# Fitting a nanobody to a helical face of a histidine kinase

The chemical problem at this site is covering a greasy patch while accommodating the charges around it. The target, a Flavobacteriaceae histidine kinase (possibly a single domain of it), presents helices on which leucine, valine and isoleucine sit beside glutamate, lysine and histidine.

Target sequence: MTEQPNLSYIHQLSGGDKNFEEKLLIVLKHELPEEITQYRKNLKKKEFDAASSNIHKIKHKISILGLEKSYKVAEAYEDELREGNDDRAREFEEILRTMLAFIQQT

Starting nanobody: QVQLVETGGGLVQPGGSLRLSCTASGFTDSDLSSYWVRQAPGKGLEWLSEIDWDDGSTSYADSVKGRFTISRDNAKNTLYLQMNSLQPDDTAVYFCAKWVYRGGFFGGIEAYWGQGTQVTVSS

Folding the sequences together gives this model.
């Protein structure tokens, strides 16, 4: 996967307003780790409907961080989990790890 | 059109209580994630509490857990923060925020913030 998390979309939303950007980032930095924690718990328990719901929330953060290819993976995985298919779990975990590393450094 | 307005701030003595309200207007969605954030003088923003749009579950920063309670009244489009056992270091401007997530990658997010309400805890 060659795309990287970035702030281009946040800059677009903020119109260059640094205070608005800071407010978006503080919410993102809080919500994303919590949503990932819940996803991992639900996946481990094989609670696939709940894990799919976690992905629904996480994919909004994928979009905010400008990850278009990862968003398409998350959309597919969300649907696949509701059908009992967790084949993409490893691929999705790599996306999550990349996002967590980025927000910790930002 | 879309506005968030915080009210209920003011001066209170240590140990006192205040209830902040955040009234939303111009929103058509009831599924908004809602937050309280504060900024103390000379400090950065501090996330305080969230009420989840999906299941209504709440979460709190450790600094306010057990003293602050977030709630909402969807019929009134109003978010509340009940603040008990206030101390001088709770002095800050308090902001409410709402995020609306649109579907699809390019649908994006709409984020709204109020202007803030001052809370001063002093004897």
């Amino acid at each position: 996967m060659t795309e990287q998390p970035n702030l281009s979309y946040i800059h677009q939303l903020s119109g260059g307003d640094k205070n608005f950007e800071e407010k978006l980032l503080i919410v993102l930095k809080h919500e994303l780790p919590e949503e990932i924690t819940q996803y991992r718990k639900n996946l481990k328990k094989k609670e696939f409907d709940a894990a799919s719901s976690n992905i629904h929330k996480i994919k909004h953060k994928i979009s905010i961080l400008g990850l278009e290819k990862s968003y398409k993976v998350a959309e597919a995985y969300e649907d696949e989990l509701r059908e009992g298919n967790d084949d993409r779990a490893r691929e999705f975990e790599e996306i999550l790890r990349t996002m967590l590393a980025f927000i910790q450094q930002t | 059109q879309v506005q968030l307005v915080e009210t209920g701030g003011g001066l209170v003595q240590p140990g006192g209580s205040l209830r902040l309200s955040c009234t939303a207007s111009g929103f058509t969605d009831s599924d908004l994630s809602s937050y309280w954030v504060r900024q103390a003088p000379g400090k950065g923003l501090e996330w305080l509490s969230e009420i989840d749009w999906d299941d209504g579950s709440t979460s709190y920063a450790d600094s306010v857990k057990g003293r602050f309670t977030i709630s909402r009244d969807n019929a009134k489009n109003t978010l509340y923060l009940q603040m008990n056992s206030l101390q001088p270091d709770d002095t800050a401007v308090y902001f409410c925020a709402k995020w609306v997530y649109r579907g699809g990658f390019f649908g994006g997010i709409e984020a709204y913030w109020g202007q803030g309400t001052q809370v001063t805890v002093s004897s």

All structures and binding changes here were computed by a model rather than measured. Numbering runs sequentially along each chain, without an antibody scheme.

In the starting model, the binder's CDR3 lay across target L24, V27, L28 and I64 and reached the target loop at G66 and L67. Binder framework residues L45, W47 and W113 rested along the target helix between F20 and H30. Binder Y35 hydrogen-bonded to target E31, and binder D52 paired with target K57.

## Trial 1: E50N

Binder E50, in CDR2, pressed against target E31, putting like charges together. Checked in silico, E50N looked like a wash and was not kept. N50 only grazed target H30 and E31, so any relief from repulsion may have been offset by lost packing.

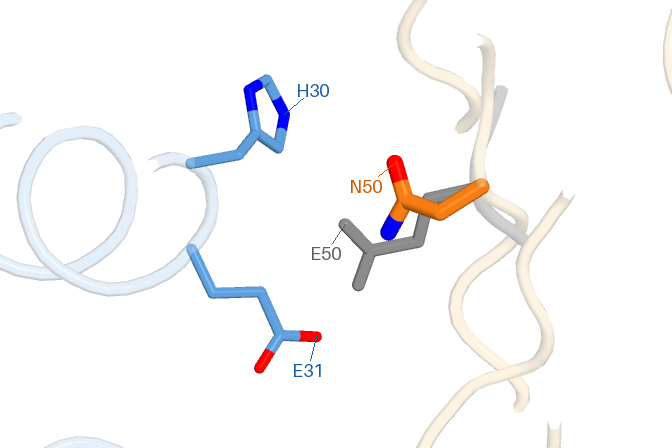
E50N, with the old side chain in gray, the new one in orange, and target H30 and E31 in blue. Throughout, dashed lines are the polar contacts of just the one model drawn; the text goes by what most predictions agree on, which may be fewer bonds.

## Trial 2: W99Q+G107A+I109M

In CDR3, W99 covered target L24, V27, L28 and I64, while G107 brushed target Y9. Binder I109 touched target I64 and hydrogen-bonded to Y9 through its backbone. The predicted consequence was greatly weakened binding, and the set was dropped. The model could not place this binder reliably. A polar glutamine over the hydrophobic patch is a plausible cause, though it was not isolated.

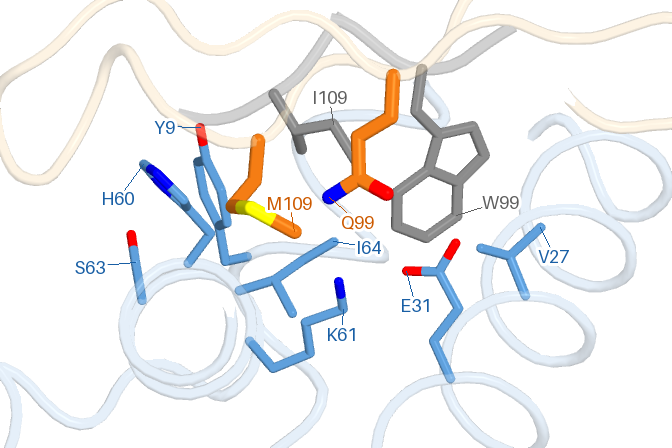
I109M and W99Q with target Y9, V27, E31, H60, K61, S63 and I64.

## Trial 3: W99F

Here the binder's tryptophan over the hydrophobic patch changed alone. In predicted binding, W99F was on par with the best design so far, which stayed in place. F99 kept target L24 and V27 but let go of L28 and I64, suggesting that a smaller ring covered the part that mattered.

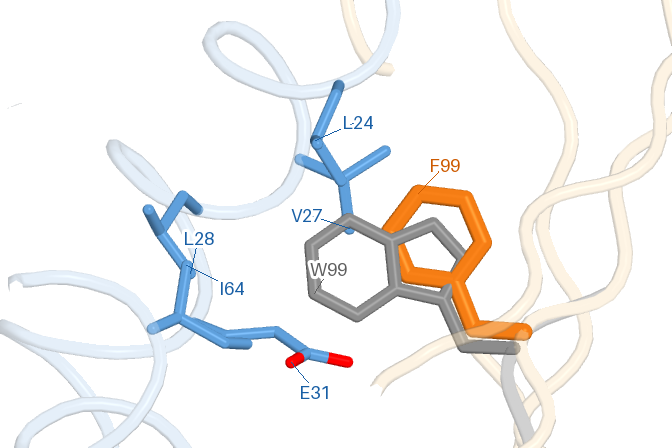
W99F with target L24, V27, L28, E31 and I64.

## Trial 4: Y101R+F106R+I109W

In CDR3, Y101 lay against target H60 and hydrogen-bonded to K61, F106 skimmed target E68, and I109 contacted target Y9 and I64. With these mutations, modelled binding weakened, and they were discarded. No dependable pose emerged. Arginine near target K61 could have been repelled, or the tryptophan could have been too bulky.

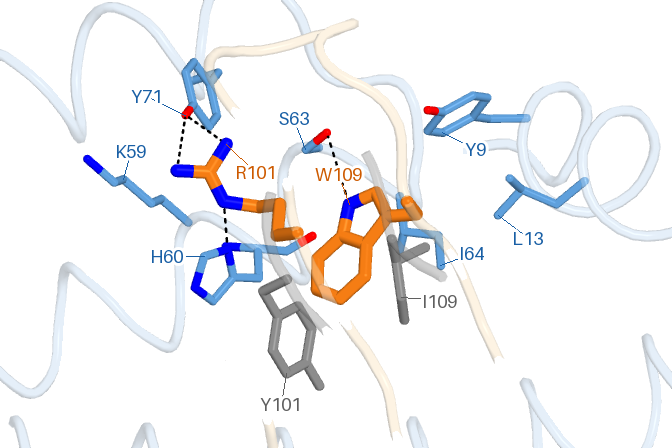
I109W and Y101R with target residues including Y9, L13, H60 and I64.

## Trial 5: E50R+Y101N+F106L

Binder E50 sat against target E31, Y101 engaged target H60 and K61, and F106 hardly reached target E68. Engineered into the best design so far, the set loosened predicted binding and was left out. The binder's placement was uncertain. Arginine could in principle pair with target E31, but any such benefit may have been outweighed by its bulk or by losing the Y101 ring.

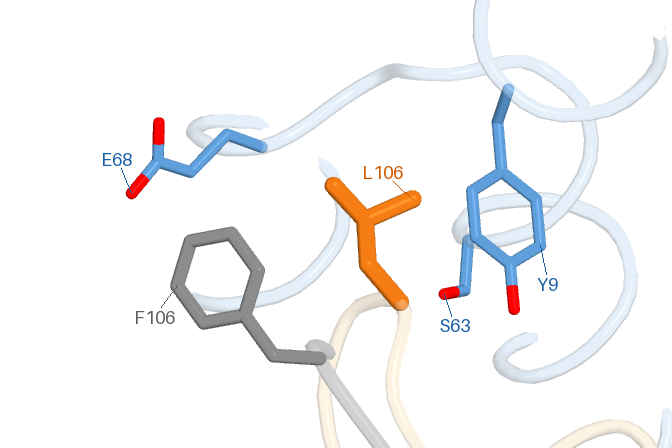
F106L with target Y9, S63 and E68.

## Trial 6: E50Y+W99V+F105N

Binder E50 adjoined target E31, W99 covered the hydrophobic patch, and F105 in CDR3 spread over target S63, G66, L67, E68 and Y71. Per the model, binding moved downward, so nothing was carried forward. With no trustworthy structure, I can only suspect that removing the large CDR3 rings left too little nonpolar contact.

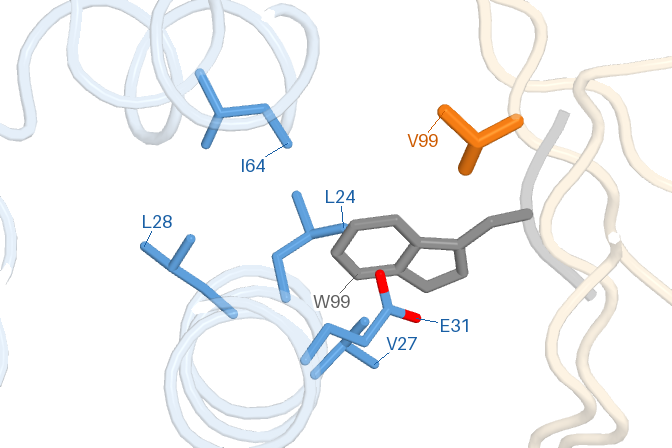
W99V with target L24, V27, L28, E31 and I64.

## Trial 7: S33N+Y101M+G108D

Binder S33 in CDR1 grazed target E31, Y101 held target H60 and K61, and G108 in CDR3 brushed target Y9. In silico, this looked like an even trade and was not adopted. M101 packed against target H60, K61 and I64, and binder F106 picked up target Y9 and S63. Those gains may have balanced the losses, which included the hydrogen bonds from position 101 to target K61 and from I109 to target Y9.

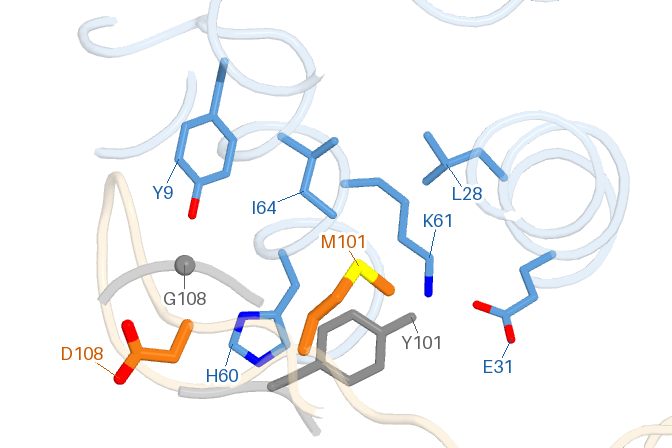
Y101M and G108D with target Y9, L28, E31, H60, K61 and I64.

## Trial 8: G104K

Binder G104, in CDR3, made only glancing contact with target Y71. The computed consequence of G104K was preserved binding, and glycine stayed. K104 scarcely reached target Y71 and E75, so its charge probably found no firm partner.

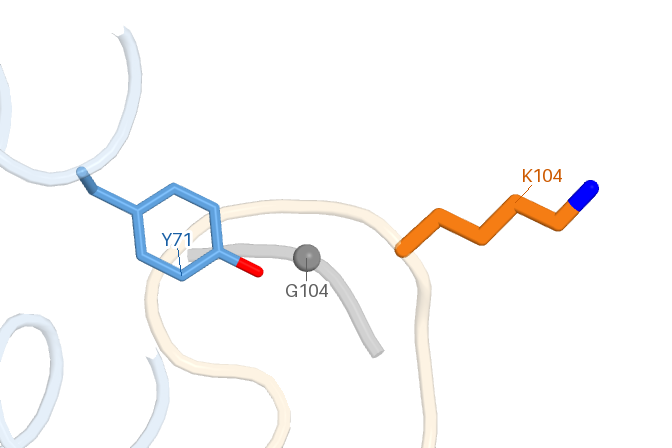
G104K beside target Y71.

## Trial 9: D52S+F105S+I109L

Binder D52 in CDR2 formed a salt bridge with target K57, F105 covered the target loop, and I109 met target Y9 and I64. The variant was predicted to match the best design so far and did not replace it.

S52 hydrogen-bonded to target K57, while S105 gave up nearly all the phenylalanine's contacts. Binder L109 added packing against target Y9, and binder W53 gained target H56, which may have compensated.

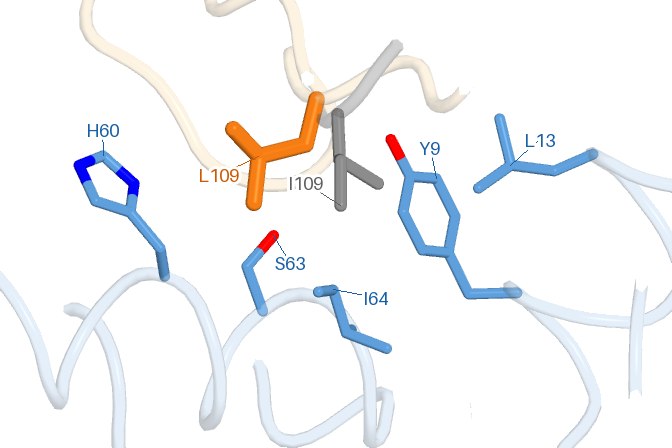
I109L with target Y9, L13, H60, S63 and I64.

## Trial 10: Y35L+E50A+G108F

Binder Y35 in CDR1 leaned on target V27 and hydrogen-bonded to E31. Binder E50 also touched E31, and G108 lightly met target Y9. With this set, predicted binding weakened, and it was dropped. The model settled on no reliable pose. Leucine cannot make the tyrosine's hydrogen bond, but phenylalanine in place of a loop glycine could also have been responsible.

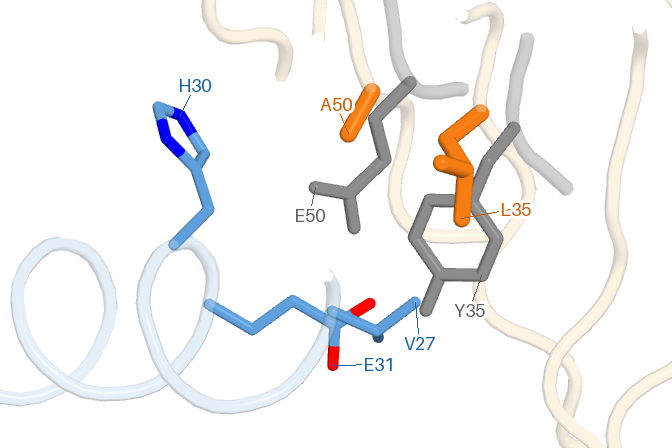
Y35L and E50A with target V27, H30 and E31.

## Trial 11: W99Y

Binder W99 still lay over target L24, V27, L28 and I64. Built into the best design so far, W99Y preserved modelled binding and was not retained. Y99 kept target L24 and V27 and hydrogen-bonded to the backbone of target K23, while binder I109 lost its bond to target Y9. As with phenylalanine, an aromatic ring seemed to suffice.

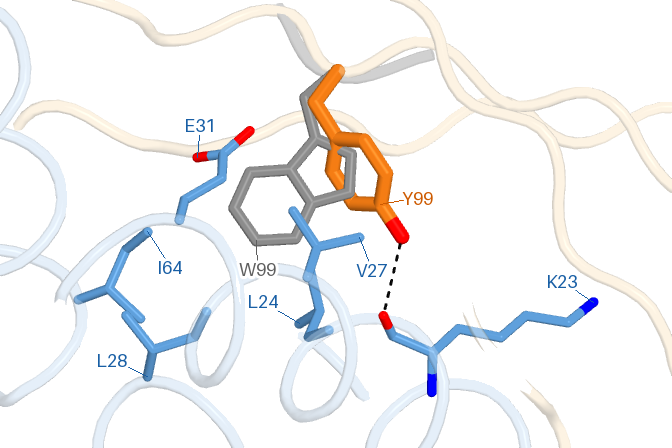
W99Y with target K23, L24, V27, L28, E31 and I64.

## Trial 12: D54E+F106P+I109L

Binder D54 in CDR2 had no stable target contact, F106 skimmed target E68, and I109 contacted target Y9 and I64. Per the model, binding moved sharply upward, and this became the best design so far.

The longer E54 formed a salt bridge with target K57. L109 kept the isoleucine's contacts and added target L13. P106 only brushed target Y9 and S63, but the backbones of binder G104 and G108 gained hydrogen bonds to target S63 and Y9, respectively. Binder W99 lost target I64.

Proline restricts the backbone and may have set CDR3 in a better-fitting shape. No mutation can take sole credit, however, and I109L had also appeared in the neutral trial 9.

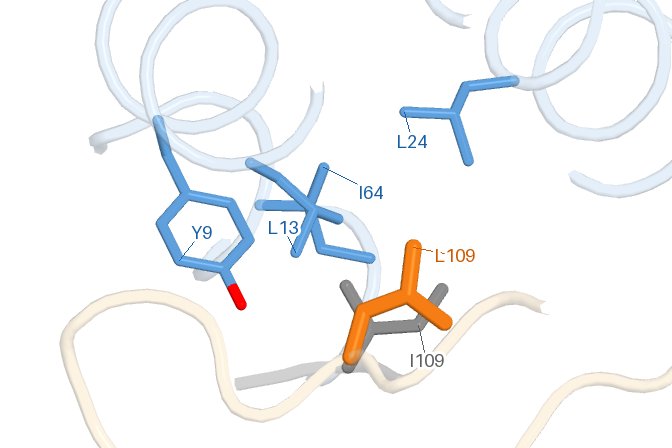
I109L with target Y9, L13, L24 and I64.

## Trial 13: T58I

Binder T58, in CDR2, made no consistent contact with the target. In predicted binding, T58I was superior to the best design so far and was carried forward. I58 made no consistent contact either, so the interface does not explain the gain. An indirect effect on CDR2 shape is possible.

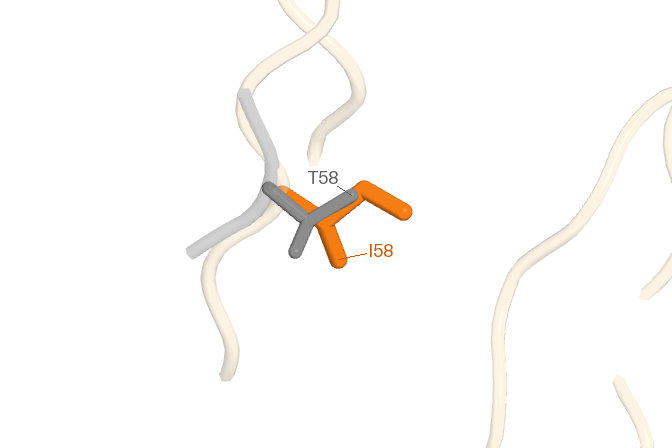
T58I, with no target residue near enough to draw.

## Trial 14: D29F

Binder D29, in CDR1, had no lasting contact with the target. Checked in silico, D29F looked like a major downgrade and was rejected. F29 found no target partner, leaving the loss unexplained by contacts. Replacing a charge with a large hydrophobe might have altered the loop.

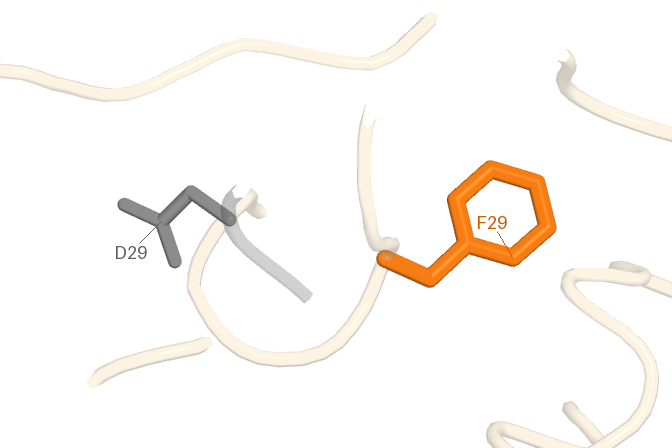
D29F, with the old binder laid onto the new pose and no target residue near enough to draw.

## Trial 15: G104K

By now, the backbone of binder G104 hydrogen-bonded to target S63 and Y71. The predicted consequence of G104K was much weaker binding, so glycine remained. K104 kept those bonds, so lost contacts were not the evident cause. Glycine adopts backbone angles that are costly for other residues. The proline-containing loop may have needed that freedom, whereas the loop in trial 8 did not.

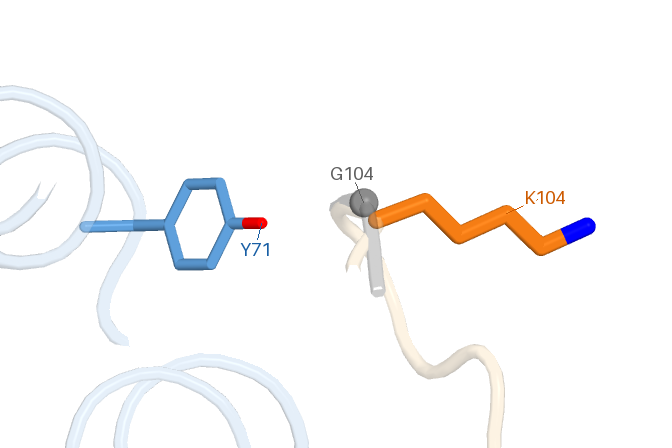
G104K with target Y71.

## Trial 16: W99I

Binder W99 now rested on target L24 and V27. With W99I, computed binding weakened, and tryptophan stayed. I99 touched only target V27, and binder W113 lost that same residue. New contacts elsewhere in CDR3, including L109 against target L24, apparently did not compensate. Since phenylalanine and tyrosine were tolerated earlier, a broad ring probably spans this patch better than a short, branched chain.

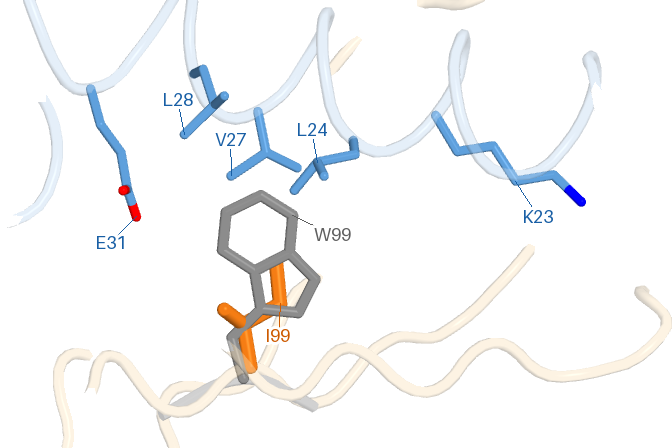
W99I with target K23, L24, V27, L28 and E31.

## Trial 17: Y101F

Binder Y101 now hydrogen-bonded to target E31 and K61 and lay against H60, K61 and I64. Engineered into the best design so far, Y101F loosened predicted binding and was not kept. F101 retained target H60 and I64 but lost the hydrogen bonds, which points to the missing hydroxyl. Methionine had been tolerated in trial 7, but alongside other mutations and before the bond to target E31 had formed.

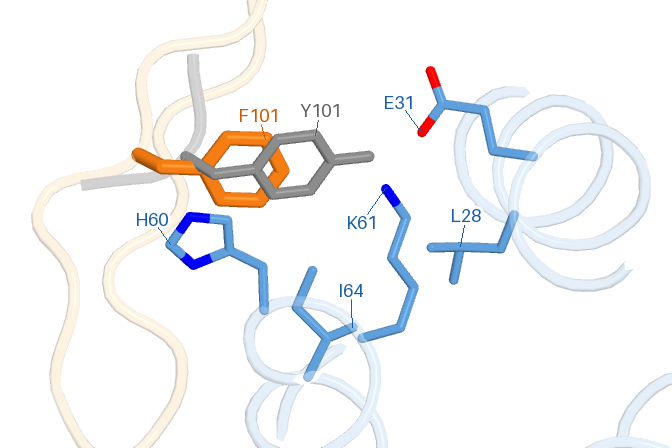
Y101F with target L28, E31, H60, K61 and I64.

## The final design

The best design overall was D54E+T58I+F106P+I109L, predicted to bind far better than the start. Its interface was modelled with confidence, although the E54 salt bridge from trial 12 was no longer among its steady contacts.

Final sequence: QVQLVETGGGLVQPGGSLRLSCTASGFTDSDLSSYWVRQAPGKGLEWLSEIDWEDGSISYADSVKGRFTISRDNAKNTLYLQMNSLQPDDTAVYFCAKWVYRGGFPGGLEAYWGQGTQVTVSS

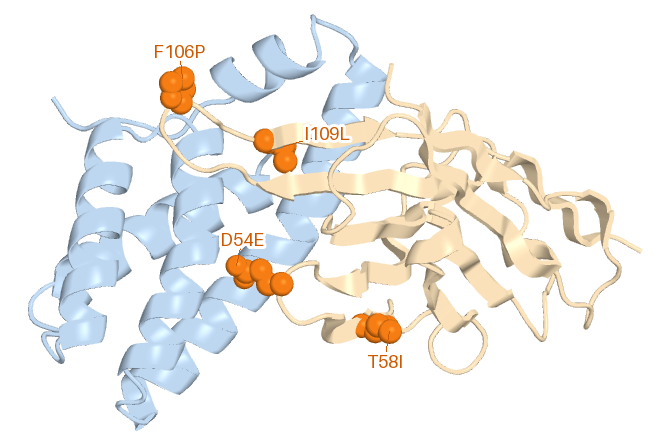
The final complex, with the target in pale blue, the binder in pale orange and the side chains that differ from the start as orange spheres.

## What this target wants from a binder

The predictions favor an aromatic ring at binder position 99, over target L24 and V27, and tyrosine at 101, whose hydroxyl links target E31 and K61. They also favor P106 and L109, which arrived together with E54. In that loop, L109 packs against target Y9, L13 and I64, while the backbones of binder G104, G107 and G108 hydrogen-bond to the surface formed by target Y9, S63 and Y71. Isoleucine at binder position 58 is favored for unclear reasons.

Around this core, binder Y35 bonds to target E31, D52 pairs with target K57, and the hydrophobic framework residues L45, W47, F95 and W113 line a target helix. Binder F105 covers the target loop, although D52S and F105S were tolerated together with I109L. None of these surrounding positions was tested alone.

The predictions argue against a short, branched side chain at 99, removing the hydroxyl at 101 in the final loop, lysine at 104 once that backbone is engaged, and phenylalanine at 29, even though that position makes no steady contact with the target.